Biochemist: How does a binder cover exposed methionine, valine and phenylalanine side chains while accommodating the charged and polar groups beside them? That is the problem at this site on a response regulator receiver domain-containing protein from Kriegella.

The target sequence is: MKSVVYIIDDNMVSEFATKMVLQQSSIACDIFSFDNAEIGLENFVDSIKKGKNIPDVILLDLNMPGMDGWDFLAQLKTIAYPKNKIAIYVLSTFTSAKTREKARSHELVAGLFERPLSKINAESILSEKTD

The starting minibinder, 69 residues long, is: PPRRGPGQYRISWPYPGMTKAEQKAALIREFQELAAEYPEEIAEEYGLDVEEVRREAPNDAWVWRVIQQ

The two are predicted to dock like this:
């Protein structure tokens, strides 16, 4: 099964590390990387509109300048899309109890992972795109 | 180096049109470019000493071991 994966992360090093872990999995995927949450959102909306390259998984960094990861999620709430077919995971270098609870209670968020993303978690993400 | 724009793709192994050796070399070069520009961030991401990163990043075998951790 071939997954379409978005990486939304303004940091080139962490984006590379995430990409590498995904590429080492046994599960084929096409990766779209965006260094700006606004551009990522634009491409998401366009993919829904055109019915092409709709992401199965979005890997979303929380800490970005301008539109941050939480702002991205707030914008997604205003968009009609097949929520049950798109799994959104947030990635963070700091996992406070407040951040974990916010992610756990967020209707759009399938999970939260601390950076760096592990091979085991990458395999799990690609194997189970929806609950 | 400038970040990639929207629409860039990666296909997992085997990558059509590229041997495994060619893809490995491309990944090593990408790491080396990042390490040259952002050695502190590389060190933090991979749990390394920054001076080790600066010294060893030109070494392809070292880079490959780091990438595969």
């Amino acid at each position: 099964m071939k997954s379409v994966v978005y990486i939304i992360d303004d940091n080139m090093v962490s984006e590379f590390a995430t990409k590498m872990v995904l590429q080492q999995s046994s599960i084929a995927c096409d990766i779209f990387s965006f260094d700006n949450a606004e551009i990522g959102l634009e491409n998401f909306v366009d993919s829904i509109k055109k019915g092409k390259n709709i992401p199965d998984v979005i890997l979303l960094d929380l800490n970005m300048p301008g539109m941050d990861g939480w702002d991205f999620l707030a914008q997604l709430k205003t968009i009609a899309y097949p929520k049950n077919k798109i799994a959104i995971y947030v990635l963070s270098t700091f996992t406070s109890a407040k951040t974990r609870e916010k992610a756990r209670s967020h209707e759009l968020v399938a999970g939260l992972f601390e950076r760096p993303l592990s091979k085991i978690n990458a395999e799990s993400i690609l194997s189970e795109k929806t609950d | 180096p400038p970040r990639r724009g929207p629409g860039q793709y990666r296909i997992s192994w085997p990558y059509p049109g590229m041997t495994k050796a060619e893809q490995k070399a491309a990944l090593i070069r990408e790491f080396q470019e990042l390490a040259a520009e952002y050695p502190e961030e590389i060190a933090e991401e991979y749990g390394l000493d920054v001076e080790e990163v600066r010294r060893e990043a030109p070494n392809d075998a070292w880079v490959w071991r780091v990438i595969q951790q």

Structural biologist: All the structures and binding effects I describe are computed predictions, with no laboratory measurement behind them. Each candidate is made from and compared with the baseline, the best design so far.

Biochemist: Is leucine 34 to proline a gain-of-affinity substitution?

Structural biologist: No, predicted affinity falls sharply. Leu34, in the binder's first helix, rests against target Met12 and Phe16, whereas the candidate has no reliable bound arrangement. Proline lacks the backbone NH needed for helical hydrogen bonding, so it probably distorts this helix.

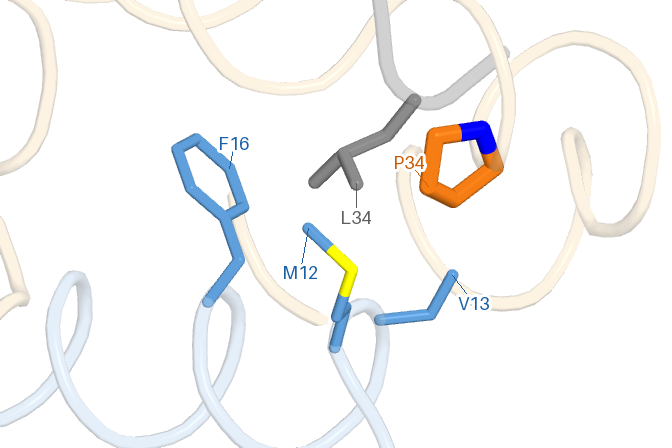
Leucine 34 to proline, overlaid on the baseline pose, with the old side chain gray, the new one orange and target Met12, Val13 and Phe16 blue. Dashes in these pictures mark polar contacts in a single prediction; the discussion ignores those that don't recur across predictions.

Biochemist: True or false: glutamate 45 to aspartate strengthens binding.

Structural biologist: False; modelled binding gets weaker. From the binder's second helix, Glu45 reaches target Val13, Ser14 and Ala17, but Asp45 retains only Val13. The charge is the same, so the shorter reach is the likely problem.

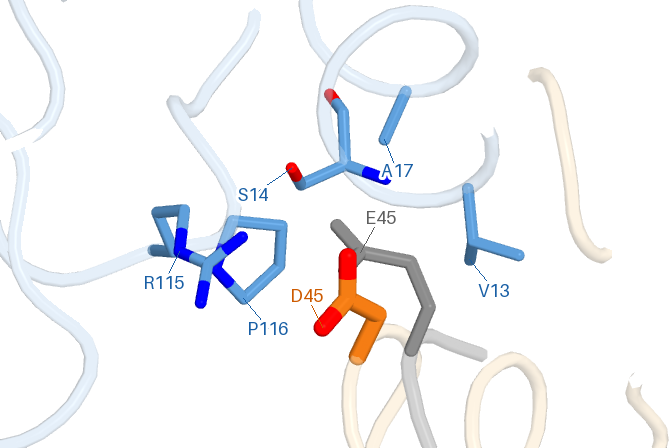
Glutamate 45 to aspartate, with target Val13, Ser14, Ala17, Arg115 and Pro116.

Biochemist: True or false: relative to the baseline, tyrosine 38 to glycine would favor binding.

Structural biologist: False; it is predicted to disfavor binding strongly. Tyr38, in a binder loop, covers target Met12 and Val13, and the candidate cannot be placed with confidence. Glycine removes that cover and may also loosen the loop.

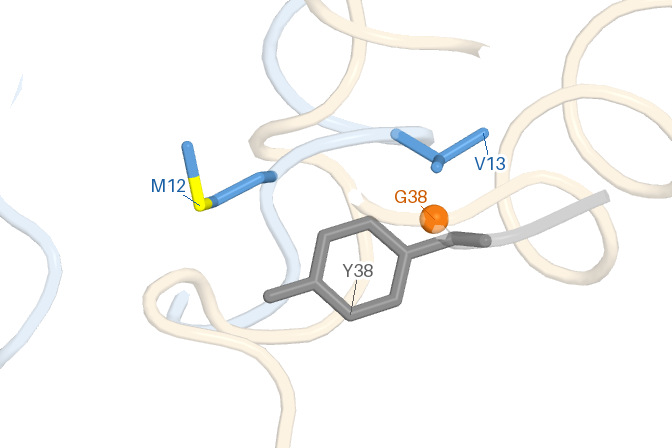
Tyrosine 38 to glycine, overlaid on the baseline pose, with target Met12 and Val13.

Biochemist: Would the phenylalanine 31 to leucine candidate outcompete the baseline?

Structural biologist: No, it is expected to lose. Both side chains meet target Phe16 from the first helix, but an aromatic ring probably fits it more fully. New contacts from binder Trp13 to target Lys19 and Ile31 do not compensate, and binder Tyr9 leaves target Phe32.

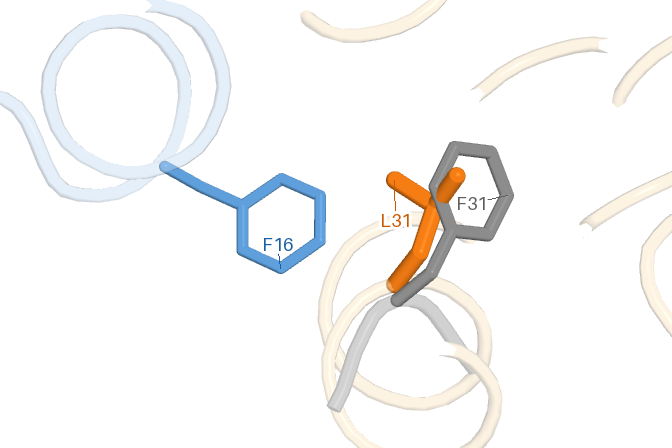
Phenylalanine 31 to leucine, with target Phe16.

Biochemist: I'm deciding whether to order serine 12 to phenylalanine with glutamate 30 to lysine. Does it bind better or worse?

Structural biologist: Worse; predicted binding drops. On the binder's strand, Ser12 grazes target Cys29, while Phe12 meets target Lys19 in a shifted pose. In the first helix, Lys30 still touches target Phe16 but loses Glu30's salt bridge to Lys19. That loss may matter, though neither substitution is isolated.

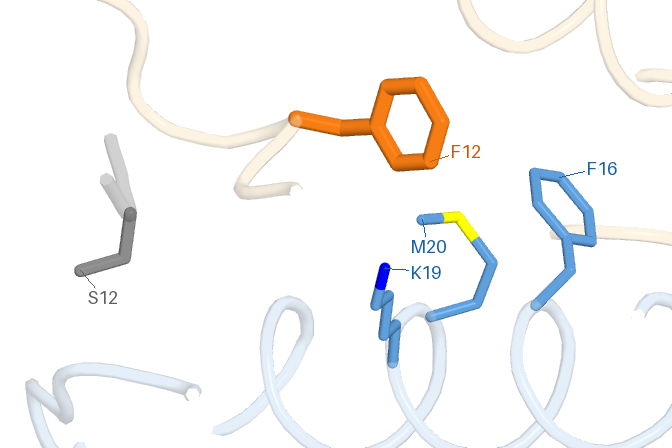
Serine 12 to phenylalanine, with the old binder overlaid on the new pose beside target Phe16, Lys19 and Met20.

Biochemist: Does isoleucine 11 to proline with tyrosine 46 to phenylalanine gain affinity?

Structural biologist: No, computed affinity is much lower. Binder Ile11, on the strand, has no consistent partner, and Tyr46, in the second helix, only brushes target Phe16 and Ala17. No dependable pose emerges for the candidate. Proline might disrupt the strand, but the missing hydroxyl could also contribute.

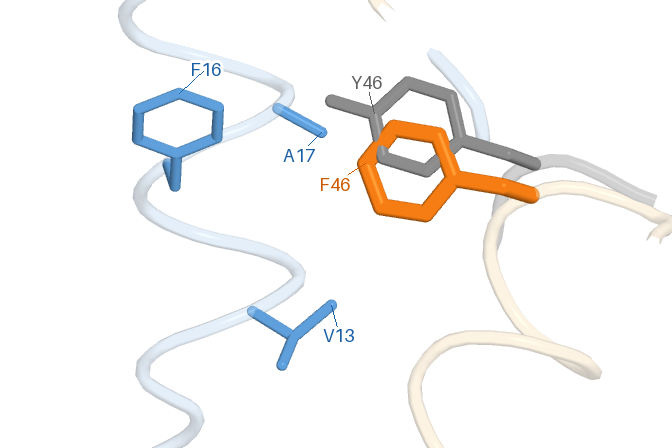
Tyrosine 46 to phenylalanine, overlaid on the baseline pose, with target Val13, Phe16 and Ala17.

Biochemist: True or false: tyrosine 9 to glutamate strengthens binding.

Structural biologist: False; predicted binding is essentially unchanged, so the baseline stays. The strand's Tyr9 lies against target Phe32, whereas Glu9 skims target Ser33 and Ile39. Binder Arg10 takes over the Phe32 contact, perhaps offsetting the loss.

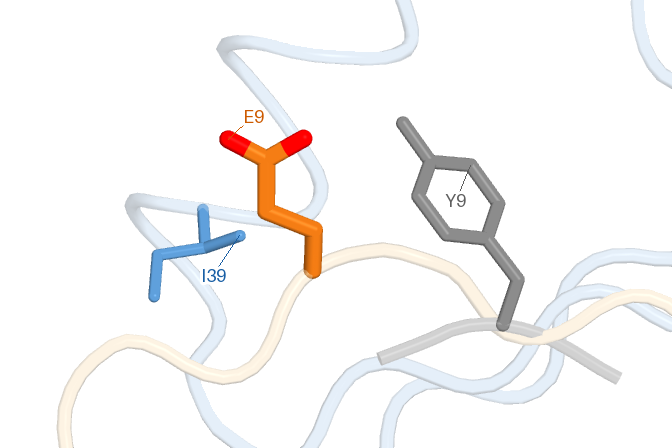
Tyrosine 9 to glutamate, with the old binder overlaid on the new pose beside target Ile39.

Biochemist: True or false: relative to the baseline, glutamate 41 to leucine would favor binding.

Structural biologist: False; modelled binding is far poorer. Glu41, in the second helix, touches target Val13. Leucine might seem a natural partner for valine, yet the candidate has no trustworthy placement. The contacts do not explain why.

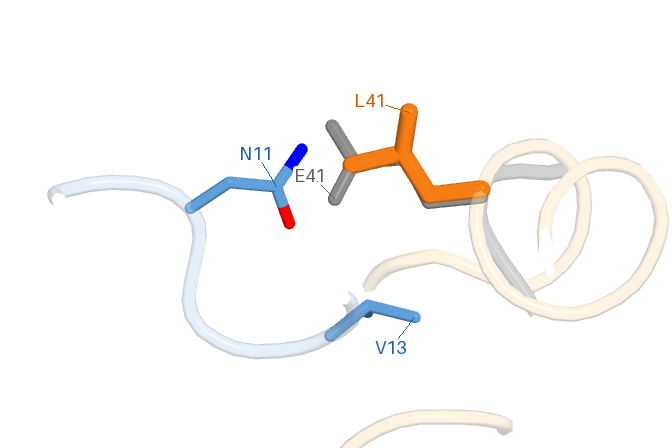
Glutamate 41 to leucine, with target Asn11 and Val13.

Biochemist: Would phenylalanine 31 to valine with tyrosine 38 to alanine outcompete the baseline?

Structural biologist: No, it is expected to lose heavily. The original rings cover target Phe16, Met12 and Val13, and the smaller replacements yield no convincing complex. Shrinking either position alone is also unfavorable, suggesting that this hydrophobic patch needs their bulk.

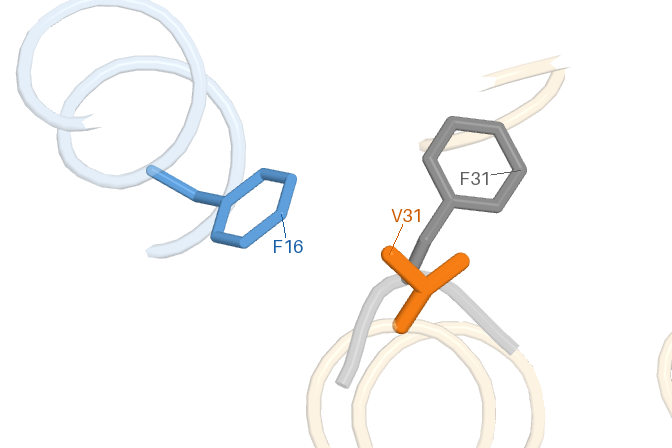
Phenylalanine 31 to valine, with target Phe16.

Biochemist: Suppose I order leucine 27 to lysine. Does it bind better or worse?

Structural biologist: Better; predicted binding improves, and this becomes the baseline. In the first helix, Lys27 keeps leucine's contact with target Met20 and adds a hydrogen bond to target Gln23. A hydrocarbon stem with a polar tip plausibly suits that boundary in this design. Binder Tyr46 also settles against target Ala17.

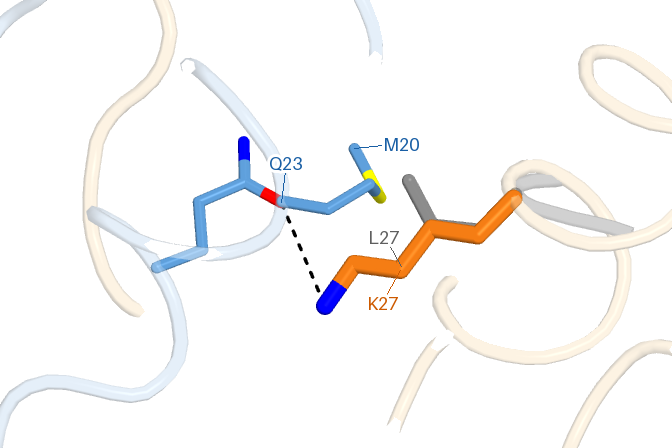
Leucine 27 to lysine, with target Met20 and Gln23.

Biochemist: Is glutamate 45 to leucine with glutamine 69 to isoleucine a gain-of-affinity pair?

Structural biologist: No, it greatly reduces predicted affinity. Leu45 keeps target Val13 and Ala17 but trades Ser14 for Pro116. At the binder's tail, Ile69 grazes target Gln24, where Gln69 has no stable partner, and binder Ile67 loses target Met20. Given the aspartate result, position 45 may need both length and polarity, although the pair confounds that reading.

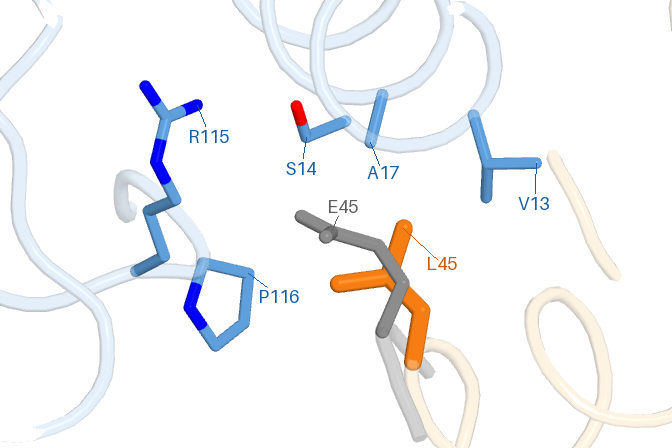
Glutamate 45 to leucine, with target Val13, Ser14, Ala17, Arg115 and Pro116.

Biochemist: True or false: tyrosine 15 to proline with leucine 34 to phenylalanine strengthens binding.

Structural biologist: True, computed binding improves, and both join Lys27 in the baseline. Binder Tyr15, in a loop, lightly touches target Met20 and Gln23; Pro15 has no lasting contact. Phe34 meets target Met12, Val13 and Phe16, as Leu34 does in the preceding baseline. Binder Gly7 and Tyr9 gain backbone hydrogen bonds with target Asp35 and Ser33, respectively. The ring may fill the patch better, or proline may steady the nearby strand; neither can take sole credit.

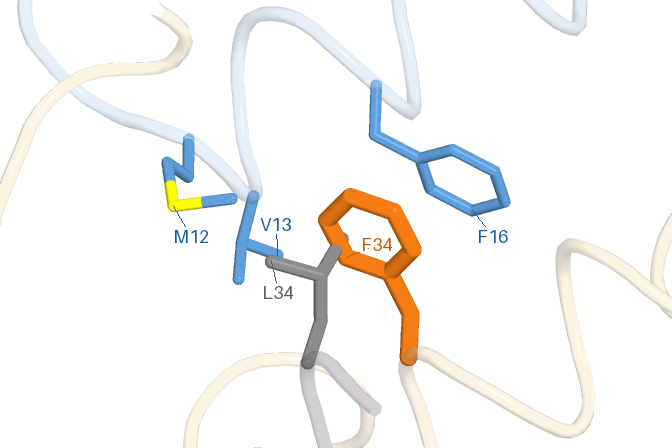
Leucine 34 to phenylalanine, with target Met12, Val13 and Phe16.

Biochemist: True or false: relative to this baseline, lysine 27 to phenylalanine would favor binding.

Structural biologist: False; predicted binding is about the same, so lysine stays. Both residues contact target Met20, Gln23 and Gln24, but phenylalanine gives up hydrogen bonds to the two glutamines. Those bonds may be dispensable here, or offset by new contacts at the binder's N-terminus.

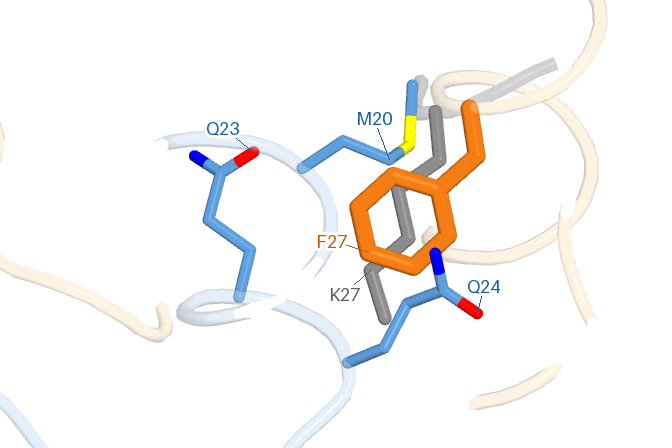
Lysine 27 to phenylalanine, with target Met20, Gln23 and Gln24.

Biochemist: Would glutamate 30 to lysine with phenylalanine 31 to serine outcompete the baseline?

Structural biologist: No, it is expected to lose by a wide margin. Binder Lys30 keeps target Phe16 but forfeits the salt bridge to target Lys19. Ser31 only skims target Phe16 and Met20, replacing a ring seated against Phe16. Both losses plausibly contribute.

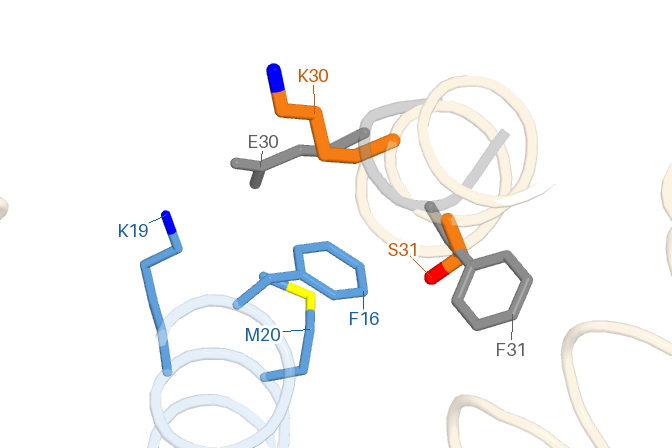
Glutamate 30 to lysine and phenylalanine 31 to serine, with target Phe16, Lys19 and Met20.

Biochemist: I'm considering ordering glycine 5 to alanine with phenylalanine 34 to methionine. Better or worse?

Structural biologist: Neither; modelled binding is similar, and the baseline stands. In the binder's opening loop, Ala5 loses glycine's faint contact with target Met12. Met34 preserves the ring's contacts with target Met12, Val13 and Phe16, suggesting that another large hydrophobic residue can serve there.

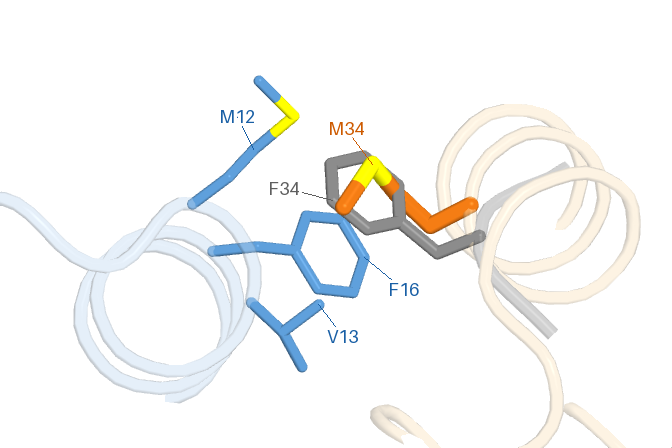
Phenylalanine 34 to methionine, with target Met12, Val13 and Phe16.

Biochemist: Is glutamate 30 to arginine a gain-of-affinity substitution?

Structural biologist: No, predicted affinity drops steeply. Arg30 still lies against target Phe16, but its positive charge cannot pair with target Lys19. This single substitution supports the inference that glutamate's salt bridge matters, consistent with both Lys30 candidates.

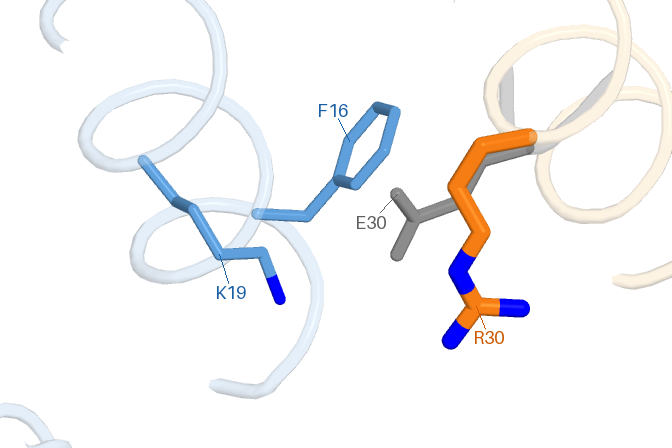
Glutamate 30 to arginine, with target Phe16 and Lys19.

Biochemist: True or false: lysine 27 to leucine strengthens binding.

Structural biologist: True, predicted binding improves, and leucine returns to the baseline. It keeps target Met20, Gln23 and Gln24 without lysine's hydrogen bonds. The binder's N-terminal contacts rearrange: Pro1 engages target Met12 and Val13, and Arg3 bonds to target Asp9's backbone, while Pro6 leaves Met12. Phe27 brings similar changes without a gain, so contacts don't fully explain this. Since the opposite substitution helps earlier, the preference apparently depends on the background, now containing Pro15 and Phe34.

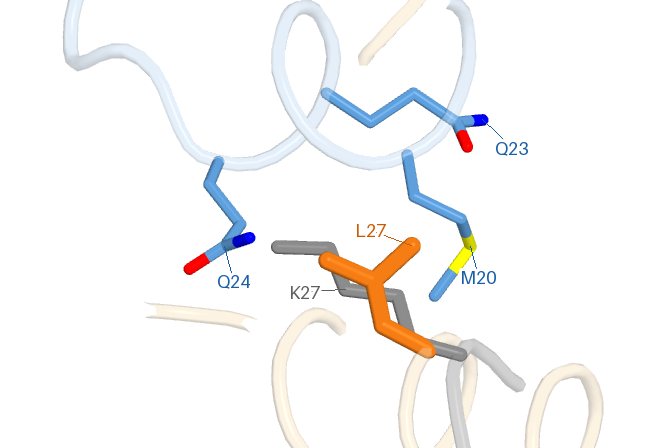
Lysine 27 to leucine, with target Met20, Gln23 and Gln24.

Biochemist: True or false: relative to the baseline, tyrosine 9 to phenylalanine would favor binding.

Structural biologist: False; it is predicted to disfavor binding. Phe9 keeps the contacts with target Glu15, Lys19 and Ser33, including the backbone bond to Ser33, but loses the hydrogen bond to Glu15. The new contacts of binder Pro1 and Arg3 also disappear. The hydroxyl seems useful in this arrangement; the earlier tolerance of glutamate comes from a design where Tyr9 faces target Phe32 instead.

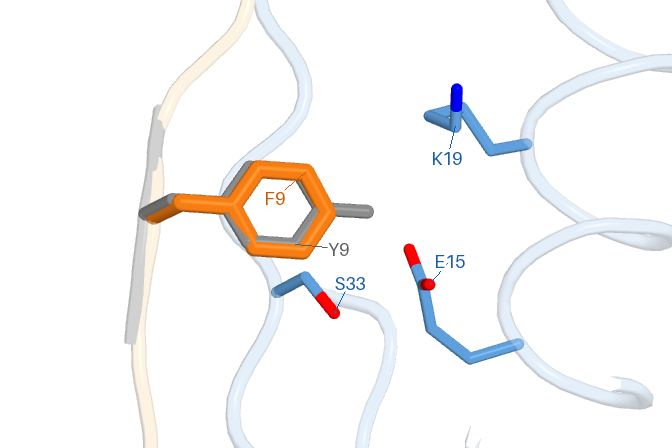
Tyrosine 9 to phenylalanine, with target Glu15, Lys19 and Ser33.

Biochemist: Which design is best overall?

Structural biologist: The one with Leu27 restored: PPRRGPGQYRISWPPPGMTKAEQKAALIREFQEFAAEYPEEIAEEYGLDVEEVRREAPNDAWVWRVIQQ

It differs from the start only by tyrosine 15 to proline and leucine 34 to phenylalanine, yet its predicted binding is far better, with a confidently modelled interface.

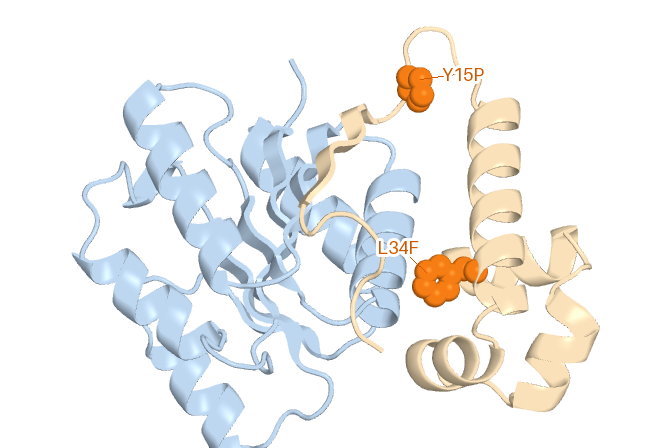
The final complex, with the target pale blue, the binder pale orange and the substituted side chains, Pro15 and Phe34, as orange spheres.

Biochemist: So what does this target want from a binder?

Structural biologist: The predictions favor bulky cover over target Met12, Val13 and Phe16: binder Phe31, Tyr38, and phenylalanine or perhaps methionine at 34. Around that patch, they favor binder Glu30 for target Lys19, Glu41 beside target Val13, and Glu45 reaching target Ser14 and Ala17. Position 27, against target Met20, accepts varied side chains, with leucine preferred in the final background. The binder's strand pairs with the backbone of target Cys29, Ile31 and Ser33, while its Tyr9 offers a hydroxyl to target Glu15.

The predictions argue against proline at binder position 34, positive charge at 30, smaller residues at 31, 38 or 45, leucine at 41, and removing Tyr9's hydroxyl once the strand is paired.